The target is thymidylate kinase from Actinomycetes.

Target sequence: MITGRRYAALDGHDGCGKSTLAQAVAERVGAQVLKPYPDSLGDHIAWLWGGERFAEADALARSSIERVLEKSDPARPVLFDRCWSTMFTVLPESYWQAWYPLCPTVLCHADTKVVMDRLAERGEDPGDFEEHEYYQRLYRSHAALSPDTLLLDTSERPFEACVTDIVEFLSW

Starting nanobody, numbered sequentially rather than by an antibody scheme: QLQLVESGGGLVQAGGSLRLSCTASGSGYSMGWFRQGPGKEREFVAVILKIDGSTYYVDSVKGRFTISRDNAKNTLYLQMNSLKSEDTAVYYCAARNPSQLFRFYWGKGTRVTVSS

Backbone model:
């Protein structure tokens, strides 16, 4: 928890609907959506990860979270579009302690076919089925790390029902 | 599907130079190089970041290797100078879509052999 501010995260694998849900929820509850890993910084982190430069990847990610918070409106709640769960997919466990306490988090997931269809509709390479299965299982496993976690299936649940579930989970 | 085609590998004497190329079948990818030496795990060599052109190198090649790219040709280069026997490896082009976290696409590799 960031001192004196309400904050939470939506996290999960690509194509599960996080960004659209984050915007809708933020409008409903008067929060601001912050993206600590925009494409350019996420790309830098990925290459550091591929080079096993984990300390640098960790520092870059945590510095970006600080930076987006510093630029935010301190009077409004914060909803992160990706946060700790994203970084736990690439950081060795020895780096995880510095991320605690973990914020309340919605872990979004969807059927792999739905994920691949959504990526294709956005003009992206839908990728490999087993790779999507791997990452979806990995993200979902992070629910065991904190009791303040909601697992949300975005495959068949209507969008507005997903928004309502998140708003109720947040209790803001 | 993205295709990566490497070229420029070969046999070279120690102290010599080679230039590797990798052409991507599409635009918008971040690109870099890995290598795998005999009996070793695949290791990072170099990247040129899309956002600002920053480069990173593994320490063992700093000052000897230079990474560059030609965005008009979707082509990544690795200029390898002052080659040493420990540079002998299969060199892999790697690419990733910046909007998709932590996924790499790999070329088939080009072999570099440095003889004394």
């Amino acid at each position: 928890m960031i001192t004196g501010r309400r904050y939470a995260a939506l996290d999960g694998h690509d194509g599960c609907g996080k960004s659209t849900l984050a915007q809708a929820v933020a409008e409903r509850v008067g929060a601001q959506v912050l993206k600590p890993y925009p494409d350019s910084l996420g790309d830098h982190i990925a290459w550091l990860w591929g080079g096993e430069r984990f300390a640098e990847a960790d520092a870059l990610a945590r510095s970006s979270i600080e930076r987006v918070l510093e630029k935010s409106d301190p009077a409004r709640p914060v909803l992160f579009d990706r946060c700790w769960s994203t970084m736990f997919t690439v950081l060795p466990e020895s780096y995880w302690q510095a991320w605690y306490p973990l914020c309340p988090t919605v872990l979004c997931h969807a059927d792999t076919k739905v994920v691949m269809d959504r990526l294709a509709e956005r003009g992206e390479d839908p990728g490999d089925f087993e790779e999507h299965e791997y990452y979806q299982r990995l993200y979902r496993s992070h629910a065991a790390l904190s009791p303040d976690t909601l697992l949300l299936d975005t495959s068949e649940r209507p969008f507005e029902a997903c928004v309502t579930d998140i708003v109720e989970f947040l209790s803001w | 599907q993205l295709q990566l085609v490497e070229s420029g590998g070969g046999l070279v004497q120690a102290g010599g130079s080679l230039r590797l190329s990798c052409t991507a079948s599409g635009s918008g990818y971040s690109m870099g190089w890995f290598r795998q030496g005999p009996g070793k795990e695949r290791e990072f060599v170099a990247v040129i970041l899309k956002i600002d052109g920053s480069t990173y190198y593994v320490d063992s090649v700093k000052g000897r290797f230079t990474i560059s790219r030609d965005n008009a040709k979707n082509t990544l280069y690795l200029q390898m100078n002052s080659l040493k026997s420990e540079d002998t490896a299969v060199y892999y082009c790697a690419a990733r879509n910046p909007s998709q976290l932590f996924r790499f696409y790999w070329g088939k590799g080009t072999r570099v052999t440095v003889s004394s």

All structures and effects on binding come from computed models of the complex, not from measurements.

## Mutant 1

Q: What follows from p.Ser30Arg and p.Gly32Ile, around the binder's CDR1? Ser30 hydrogen-bonds to Asp43 and Trp47 on a target helix, while Gly32 only grazes that tryptophan.

A: A large predicted loss, so the starting design remains the running best. No reliable binding pose emerges, leaving no new contacts to inspect. One or both larger side chains may crowd the helix.

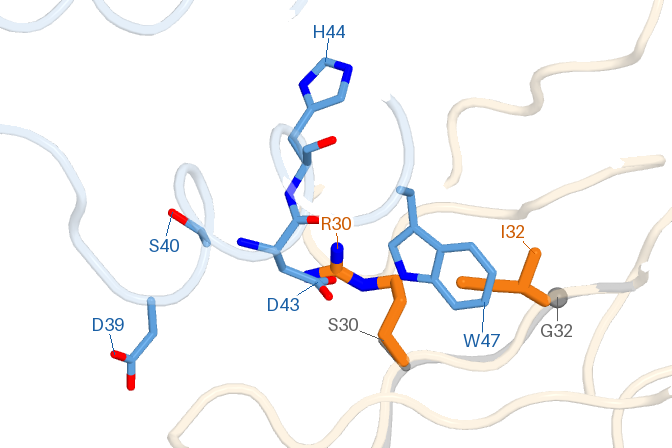
Edits p.Ser30Arg and p.Gly32Ile overlaid on the earlier pose, with old side chains gray, new ones orange, and target residues including Asp43 and Trp47 blue. Only one of the repeated predictions is pictured each time, with dashes for its possible hydrogen bonds; the discussion ignores those that don't recur across predictions.

## Mutant 2

Q: At either end of the binder's CDR3, Ala94 rests against target Trp47 and Tyr105 brushes target Asp125. What do p.Ala94Pro and p.Tyr105Lys do?

A: Predicted affinity hardly moves, and neither edit is kept. Pro94 still meets target Trp47, while Lys105 finds no lasting partner. Proline seems compact enough to stand in for alanine, and the tyrosine had little contact to lose.

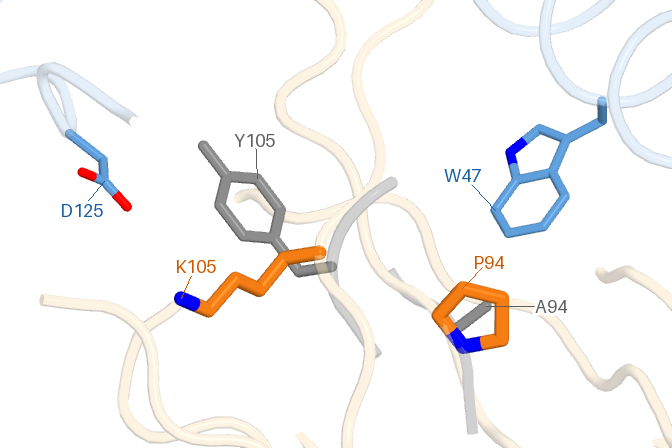
Edits p.Ala94Pro and p.Tyr105Lys with target Trp47 and Asp125.

## Mutant 3

Q: Binder Ser30 and Ala94 both lie against target Trp47, and the serine hydrogen-bonds to it and to target Asp43. How do p.Ser30Tyr and p.Ala94Ile fare?

A: They are expected to reduce affinity sharply and are dropped. The binder cannot be placed with confidence. Added bulk beside the tryptophan, or loss of the serine's bonds, could be responsible.

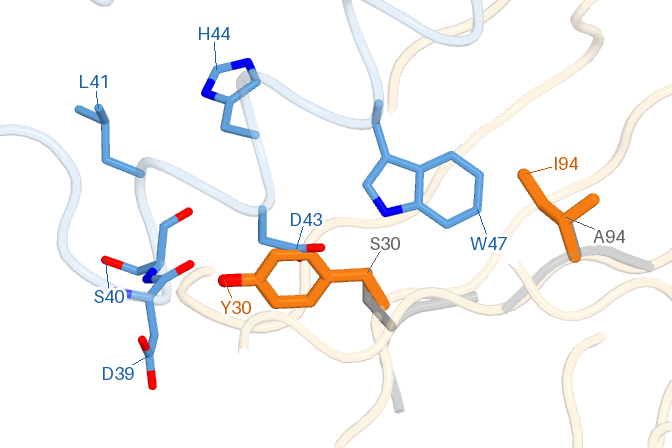
Edits p.Ser30Tyr and p.Ala94Ile superimposed on the earlier pose, near target Asp43, His44 and Trp47.

## Mutant 4

Q: In the binder's CDR3, Arg96 forms a salt bridge with target Asp43 and lies along target Ala46 and Trp47. What if p.Arg96Tyr accompanies p.Gly32Ile, at the edge of that tryptophan?

A: Predicted affinity decreases steeply, and the pair is discarded. The modelled complex is too uncertain to read. Tyrosine cannot supply arginine's charge, but the isoleucine, shared with mutant 1, might be enough to explain the result.

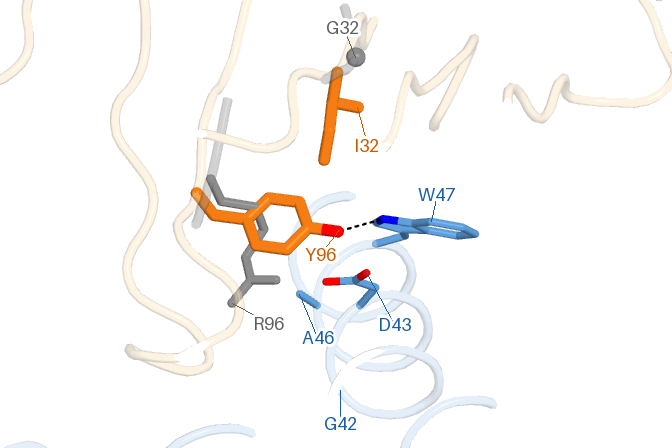
Edits p.Arg96Tyr and p.Gly32Ile beside target Asp43, Ala46 and Trp47.

## Mutant 5

Q: Binder Phe102 nestles among target Ile45, Ala46, Trp49, Thr86 and Val90, its backbone hydrogen-bonded to target Tyr135. What comes of p.Phe102Ser, together with p.Gly32Tyr beside target Trp47?

A: The predicted loss is large, and the running best stands. No dependable pose is found. Serine would probably leave a largely hydrophobic pocket empty, though that cannot be separated from the effect of replacing glycine with a ring.

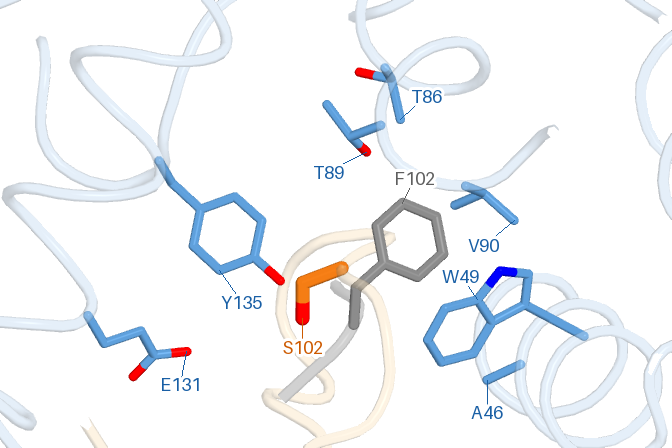
Edit p.Phe102Ser among target Ala46, Trp49, Thr86, Val90 and Tyr135.

## Mutant 6

Q: And p.Gly32Lys with p.Arg103Phe? The binder's glycine skims target Trp47, and its arginine makes a salt bridge with target Glu131.

A: This pair is expected to reduce affinity greatly and is left behind. The binder's placement is again uncertain. Phenylalanine cannot pair with a charge, but the recurring feature is a side chain at binder position 32, where there may be no room.

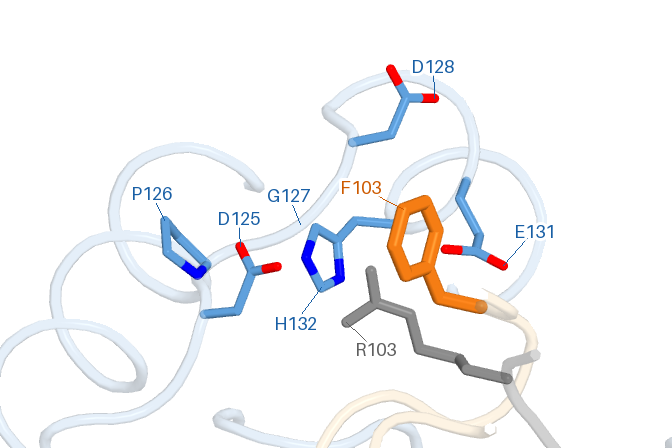
Edit p.Arg103Phe overlaid on the earlier pose, near target Gly127, Glu131 and His132.

## Mutant 7

Q: Leu49 in the binder's CDR2 touches target His44 and Trp47, and Leu101 in CDR3 touches target Gly42 and Arg82. What happens with p.Leu49Tyr and p.Leu101Met?

A: A large predicted gain makes this the running best. Tyr49 keeps the same partners, and its ring may suit their flat side chains better. Met101 adds target Tyr37 and Thr86, plus a backbone hydrogen bond to target Asp14, perhaps because an unbranched chain reaches farther. Elsewhere, binder Tyr56 shifts from target His44 to Arg53, and binder Leu2 and Tyr105 gain hydrogen bonds to target Asp125. Neither edit can take the credit alone.

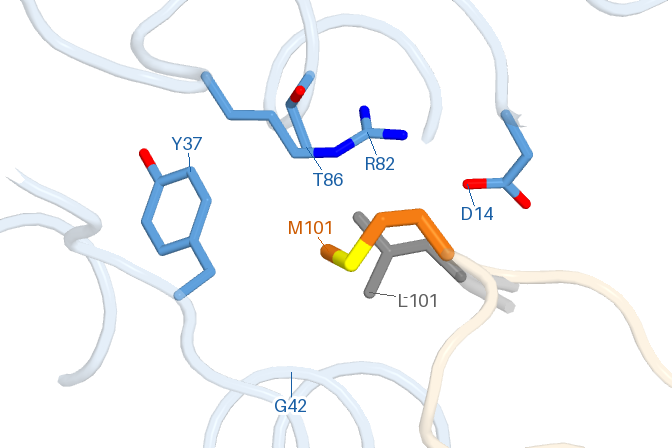
Edit p.Leu101Met with target Asp14, Tyr37, Gly42, Arg82 and Thr86.

## Mutant 8

Q: Binder Tyr49 now lies against target His44 and Trp47, while binder Gln100 hydrogen-bonds to Glu124 in a target loop. What about p.Tyr49Phe with p.Gln100Arg?

A: Predicted affinity decreases, so neither is kept. Phe49 holds the same neighbours. Arg100 forms a salt bridge with target Asp14, touches target Leu119 and bonds to the backbone of target Asp125. However, binder Met101 loses target Arg82, and binder Phe102 loses its bond to target Tyr135. Such shifts, or the missing hydroxyl, may outweigh the new charge pair.

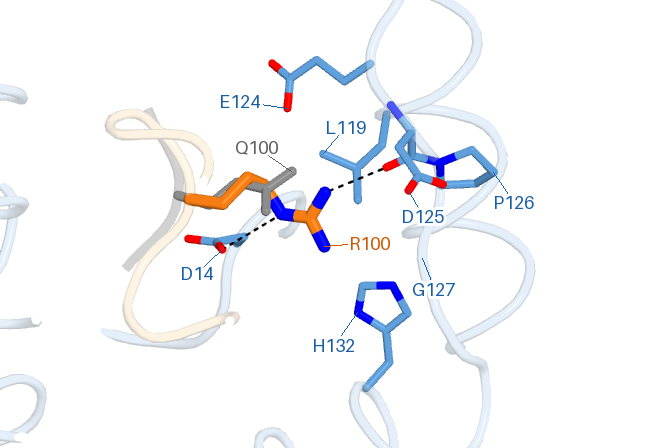
Edit p.Gln100Arg near target Asp14, Leu119, Glu124 and Asp125.

## Mutant 9

Q: Binder Tyr105 leans on target Asp125 and hydrogen-bonds to its backbone. Where does p.Tyr105Leu lead, combined with p.Gly32Arg near target Trp47?

A: To a large predicted loss, with no trustworthy pose and no change of running best. Leucine lacks the bonding hydroxyl. Still, every mutant replacing binder Gly32 has ended this way, which suggests a need for glycine, although it is never edited alone.

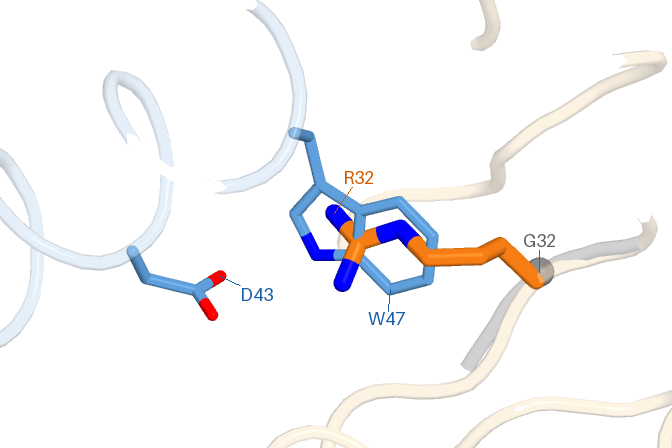
Edit p.Gly32Arg placed on the earlier pose, beside target Asp43 and Trp47.

## Mutant 10

Q: Binder Gln100 bonds to target Glu124, while binder Arg103 pairs with target Glu131 and touches target His132. What if p.Gln100Arg and p.Arg103Thr move the positive charge along CDR3?

A: Predicted affinity stays about level, and the edits are not adopted. Arg100 makes salt bridges with target Asp14 and Glu124, while Thr103 touches target Glu131 without a charge pair. Binder Tyr105 also loses its hydrogen bond. The gains and losses plausibly cancel.

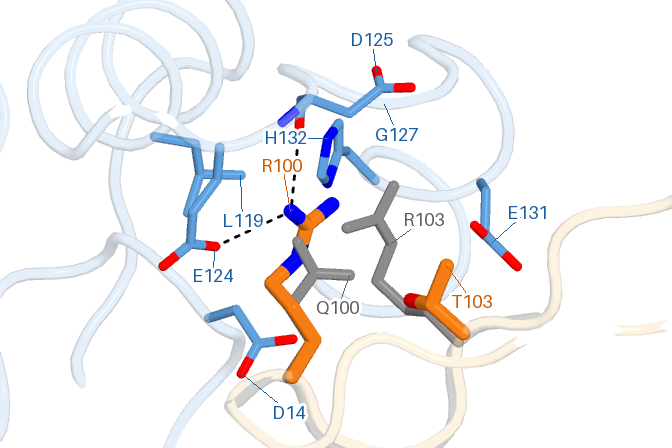
Edits p.Gln100Arg and p.Arg103Thr with target Asp14, Glu124, Glu131 and His132.

## Mutant 11

Q: What should we expect from p.Tyr49Thr and p.Asn97His? The binder's tyrosine covers target His44 and Trp47, and its asparagine only just reaches target Glu124.

A: Predicted affinity decreases sharply, and both edits are set aside. Thr49 makes only glancing contact with target Asp43 and His44, losing Trp47, and His97 has no consistent partner. The lost aromatic packing is the likelier cause, though histidine could also disturb CDR3.

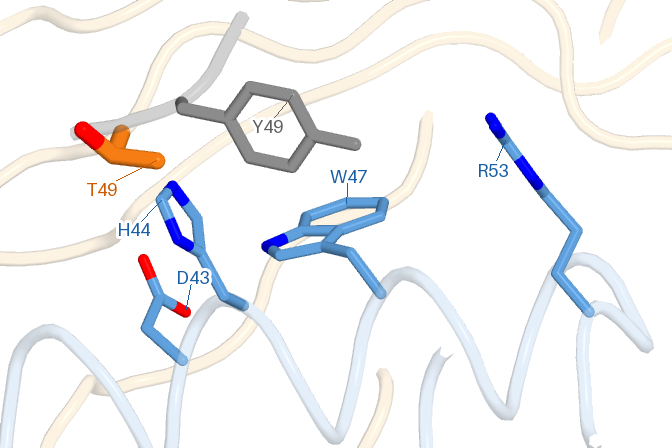
Edit p.Tyr49Thr beside target Asp43, His44, Trp47 and Arg53.

## Mutant 12

Q: Binder Ile51 touches target Ser40, and binder Phe102 occupies the pocket lined by target Ile45, Trp49 and Val90. How does the interface respond to p.Ile51Tyr and p.Phe102Trp?

A: There is essentially no predicted change, so the running best stays. Tyr51 still meets target Ser40. Trp102 adds packing against target Met87 and Tyr135 and a hydrogen bond to target Thr89, but binder Leu2 and Tyr105 lose their bonds to target Asp125. The pocket appears to accept a larger ring, with any benefit possibly offset elsewhere.

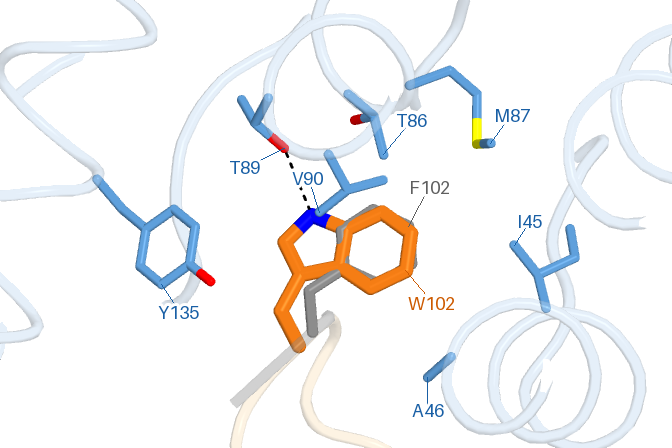
Edit p.Phe102Trp among target Ile45, Met87, Thr89, Val90 and Tyr135.

## Mutant 13

Q: Suppose p.Tyr49Leu restores the binder's original residue facing target His44 and Trp47, while p.Gln100Arg replaces the glutamine bonded to target Glu124. What then?

A: The combination is expected to reduce affinity greatly and is not kept. Leu49 retains the tyrosine's partners, and Arg100 pairs with target Glu124. Binder Tyr56 returns from target Arg53 to His44. Mutant 8 differs only by having phenylalanine at position 49 and loses less, which suggests that an aromatic ring matters there.

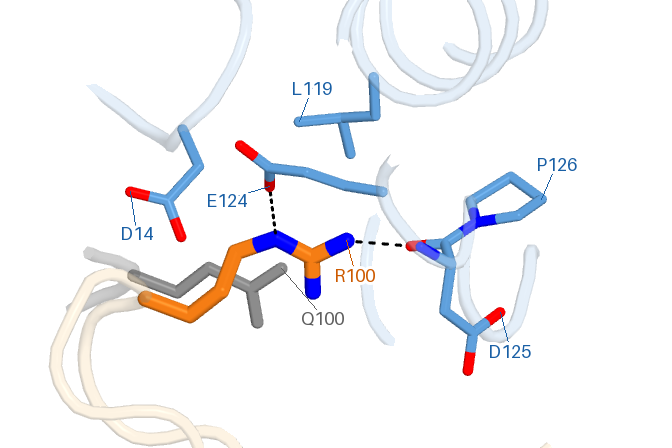
Edit p.Gln100Arg with target Asp14, Leu119, Glu124 and Asp125.

## Mutant 14

Q: Tyr56, at the edge of the binder's CDR2, rests against Arg53 in a target loop, and binder Phe102 sits in its hydrophobic pocket. What do p.Tyr56Asp and p.Phe102Trp bring?

A: They are expected to enhance affinity, and both enter the running best. Asp56 forms a salt bridge with target Arg53. Trp102 again reaches target Met87 and bonds to target Thr89, presumably through its ring NH. Since the same tryptophan gave no net gain in mutant 12, the charge pair may make the difference, unless Tyr51 masked a benefit there.

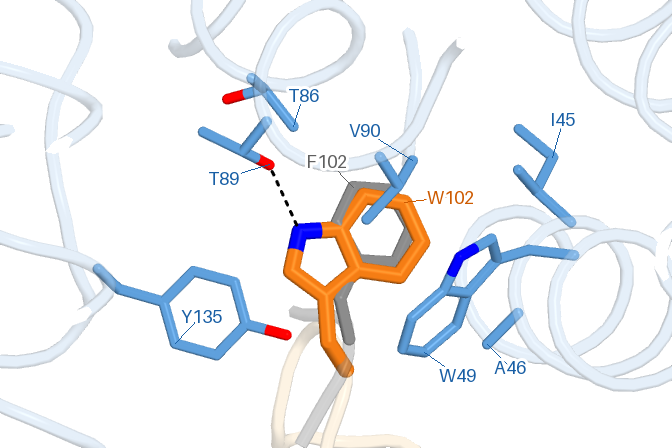
Edit p.Phe102Trp surrounded by target Ile45, Trp49, Thr89, Val90 and Tyr135.

## Mutant 15

Q: Binder Gln100 now merely brushes target Asp14 and Asp125, while binder Arg103 touches target Gly127 and pairs with target Glu131. How do p.Gln100Arg and p.Arg103Thr fare in this setting?

A: Predicted affinity increases, and this becomes the running best. Arg100 lies against target Asp14 and Leu119, forms a salt bridge with target Glu124 and bonds to the backbone of target Asp125. Thr103 hydrogen-bonds to target Glu131. These edits were neutral in mutant 10. They may help here because the glutamine had less to give up and the threonine finds a hydrogen bond.

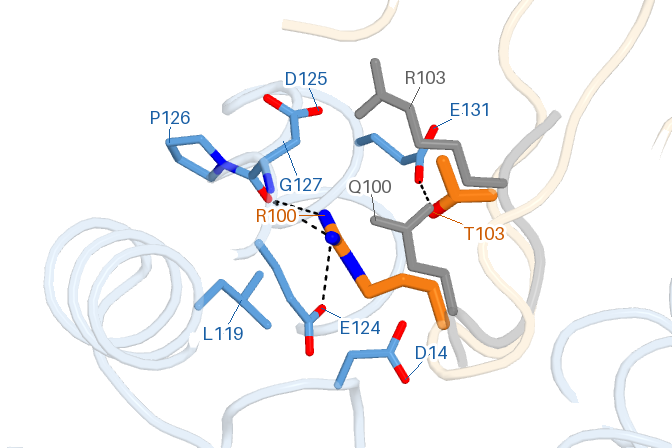
Edits p.Gln100Arg and p.Arg103Thr near target Asp14, Leu119, Glu124 and Glu131.

## Mutant 16

Q: Binder Trp102 fills the pocket and bonds to target Thr89, and binder Thr103 bonds to target Glu131. What is the effect of p.Trp102Phe and p.Thr103Arg?

A: A large predicted loss, so the running best is retained. Arg103 regains its salt bridge, but Phe102 gives up target Met87, Thr89 and Tyr135, and binder Ser99 loses a hydrogen bond to target Glu124. A less filled pocket may be to blame. Binder Arg100 and Arg103 may also suit each other poorly, since mutants 8 and 13 carried both too.

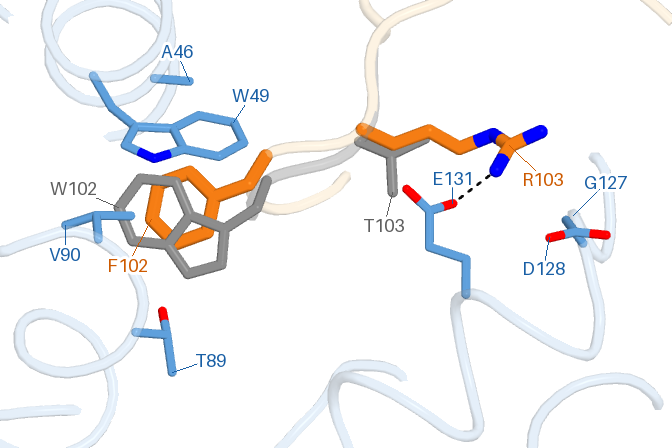
Edits p.Trp102Phe and p.Thr103Arg with target Trp49, Thr89, Gly127 and Glu131.

## What this target wants

The overall best is mutant 15, a large predicted gain over the start, with a confidently modelled interface. It carries p.Leu49Tyr, p.Tyr56Asp, p.Gln100Arg, p.Leu101Met, p.Phe102Trp and p.Arg103Thr.

Final sequence: QLQLVESGGGLVQAGGSLRLSCTASGSGYSMGWFRQGPGKEREFVAVIYKIDGSTDYVDSVKGRFTISRDNAKNTLYLQMNSLKSEDTAVYYCAARNPSRMWTFYWGKGTRVTVSS

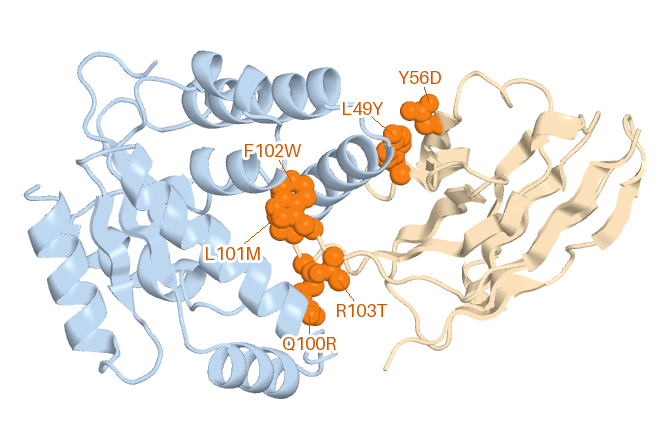
The whole final complex, with the target pale blue, the binder pale orange and side chains that differ from the start as orange spheres.

The predictions favor a binder that surrounds target Trp47 with Phe34, Val47, Phe104, a compact residue at 94 and an aromatic at 49, preferably tyrosine. Binder Ser30 and Arg96 hold Asp43 on the same target helix through a hydrogen bond and a salt bridge.

In CDR3, they favor flexible methionine at 101 and tryptophan at 102, which fills the hydrophobic pocket and bonds to target Thr89. Around this core, they favor complementary polar groups: binder Asp56 for target Arg53, binder Arg100 for target Glu124, and binder Thr103 for target Glu131. These edits arrived in pairs, so the evidence supports them in combination.

The predictions argue against bulk at binder positions 30 and 32, a non-aromatic residue at 49 and, more tentatively, arginines at both 100 and 103.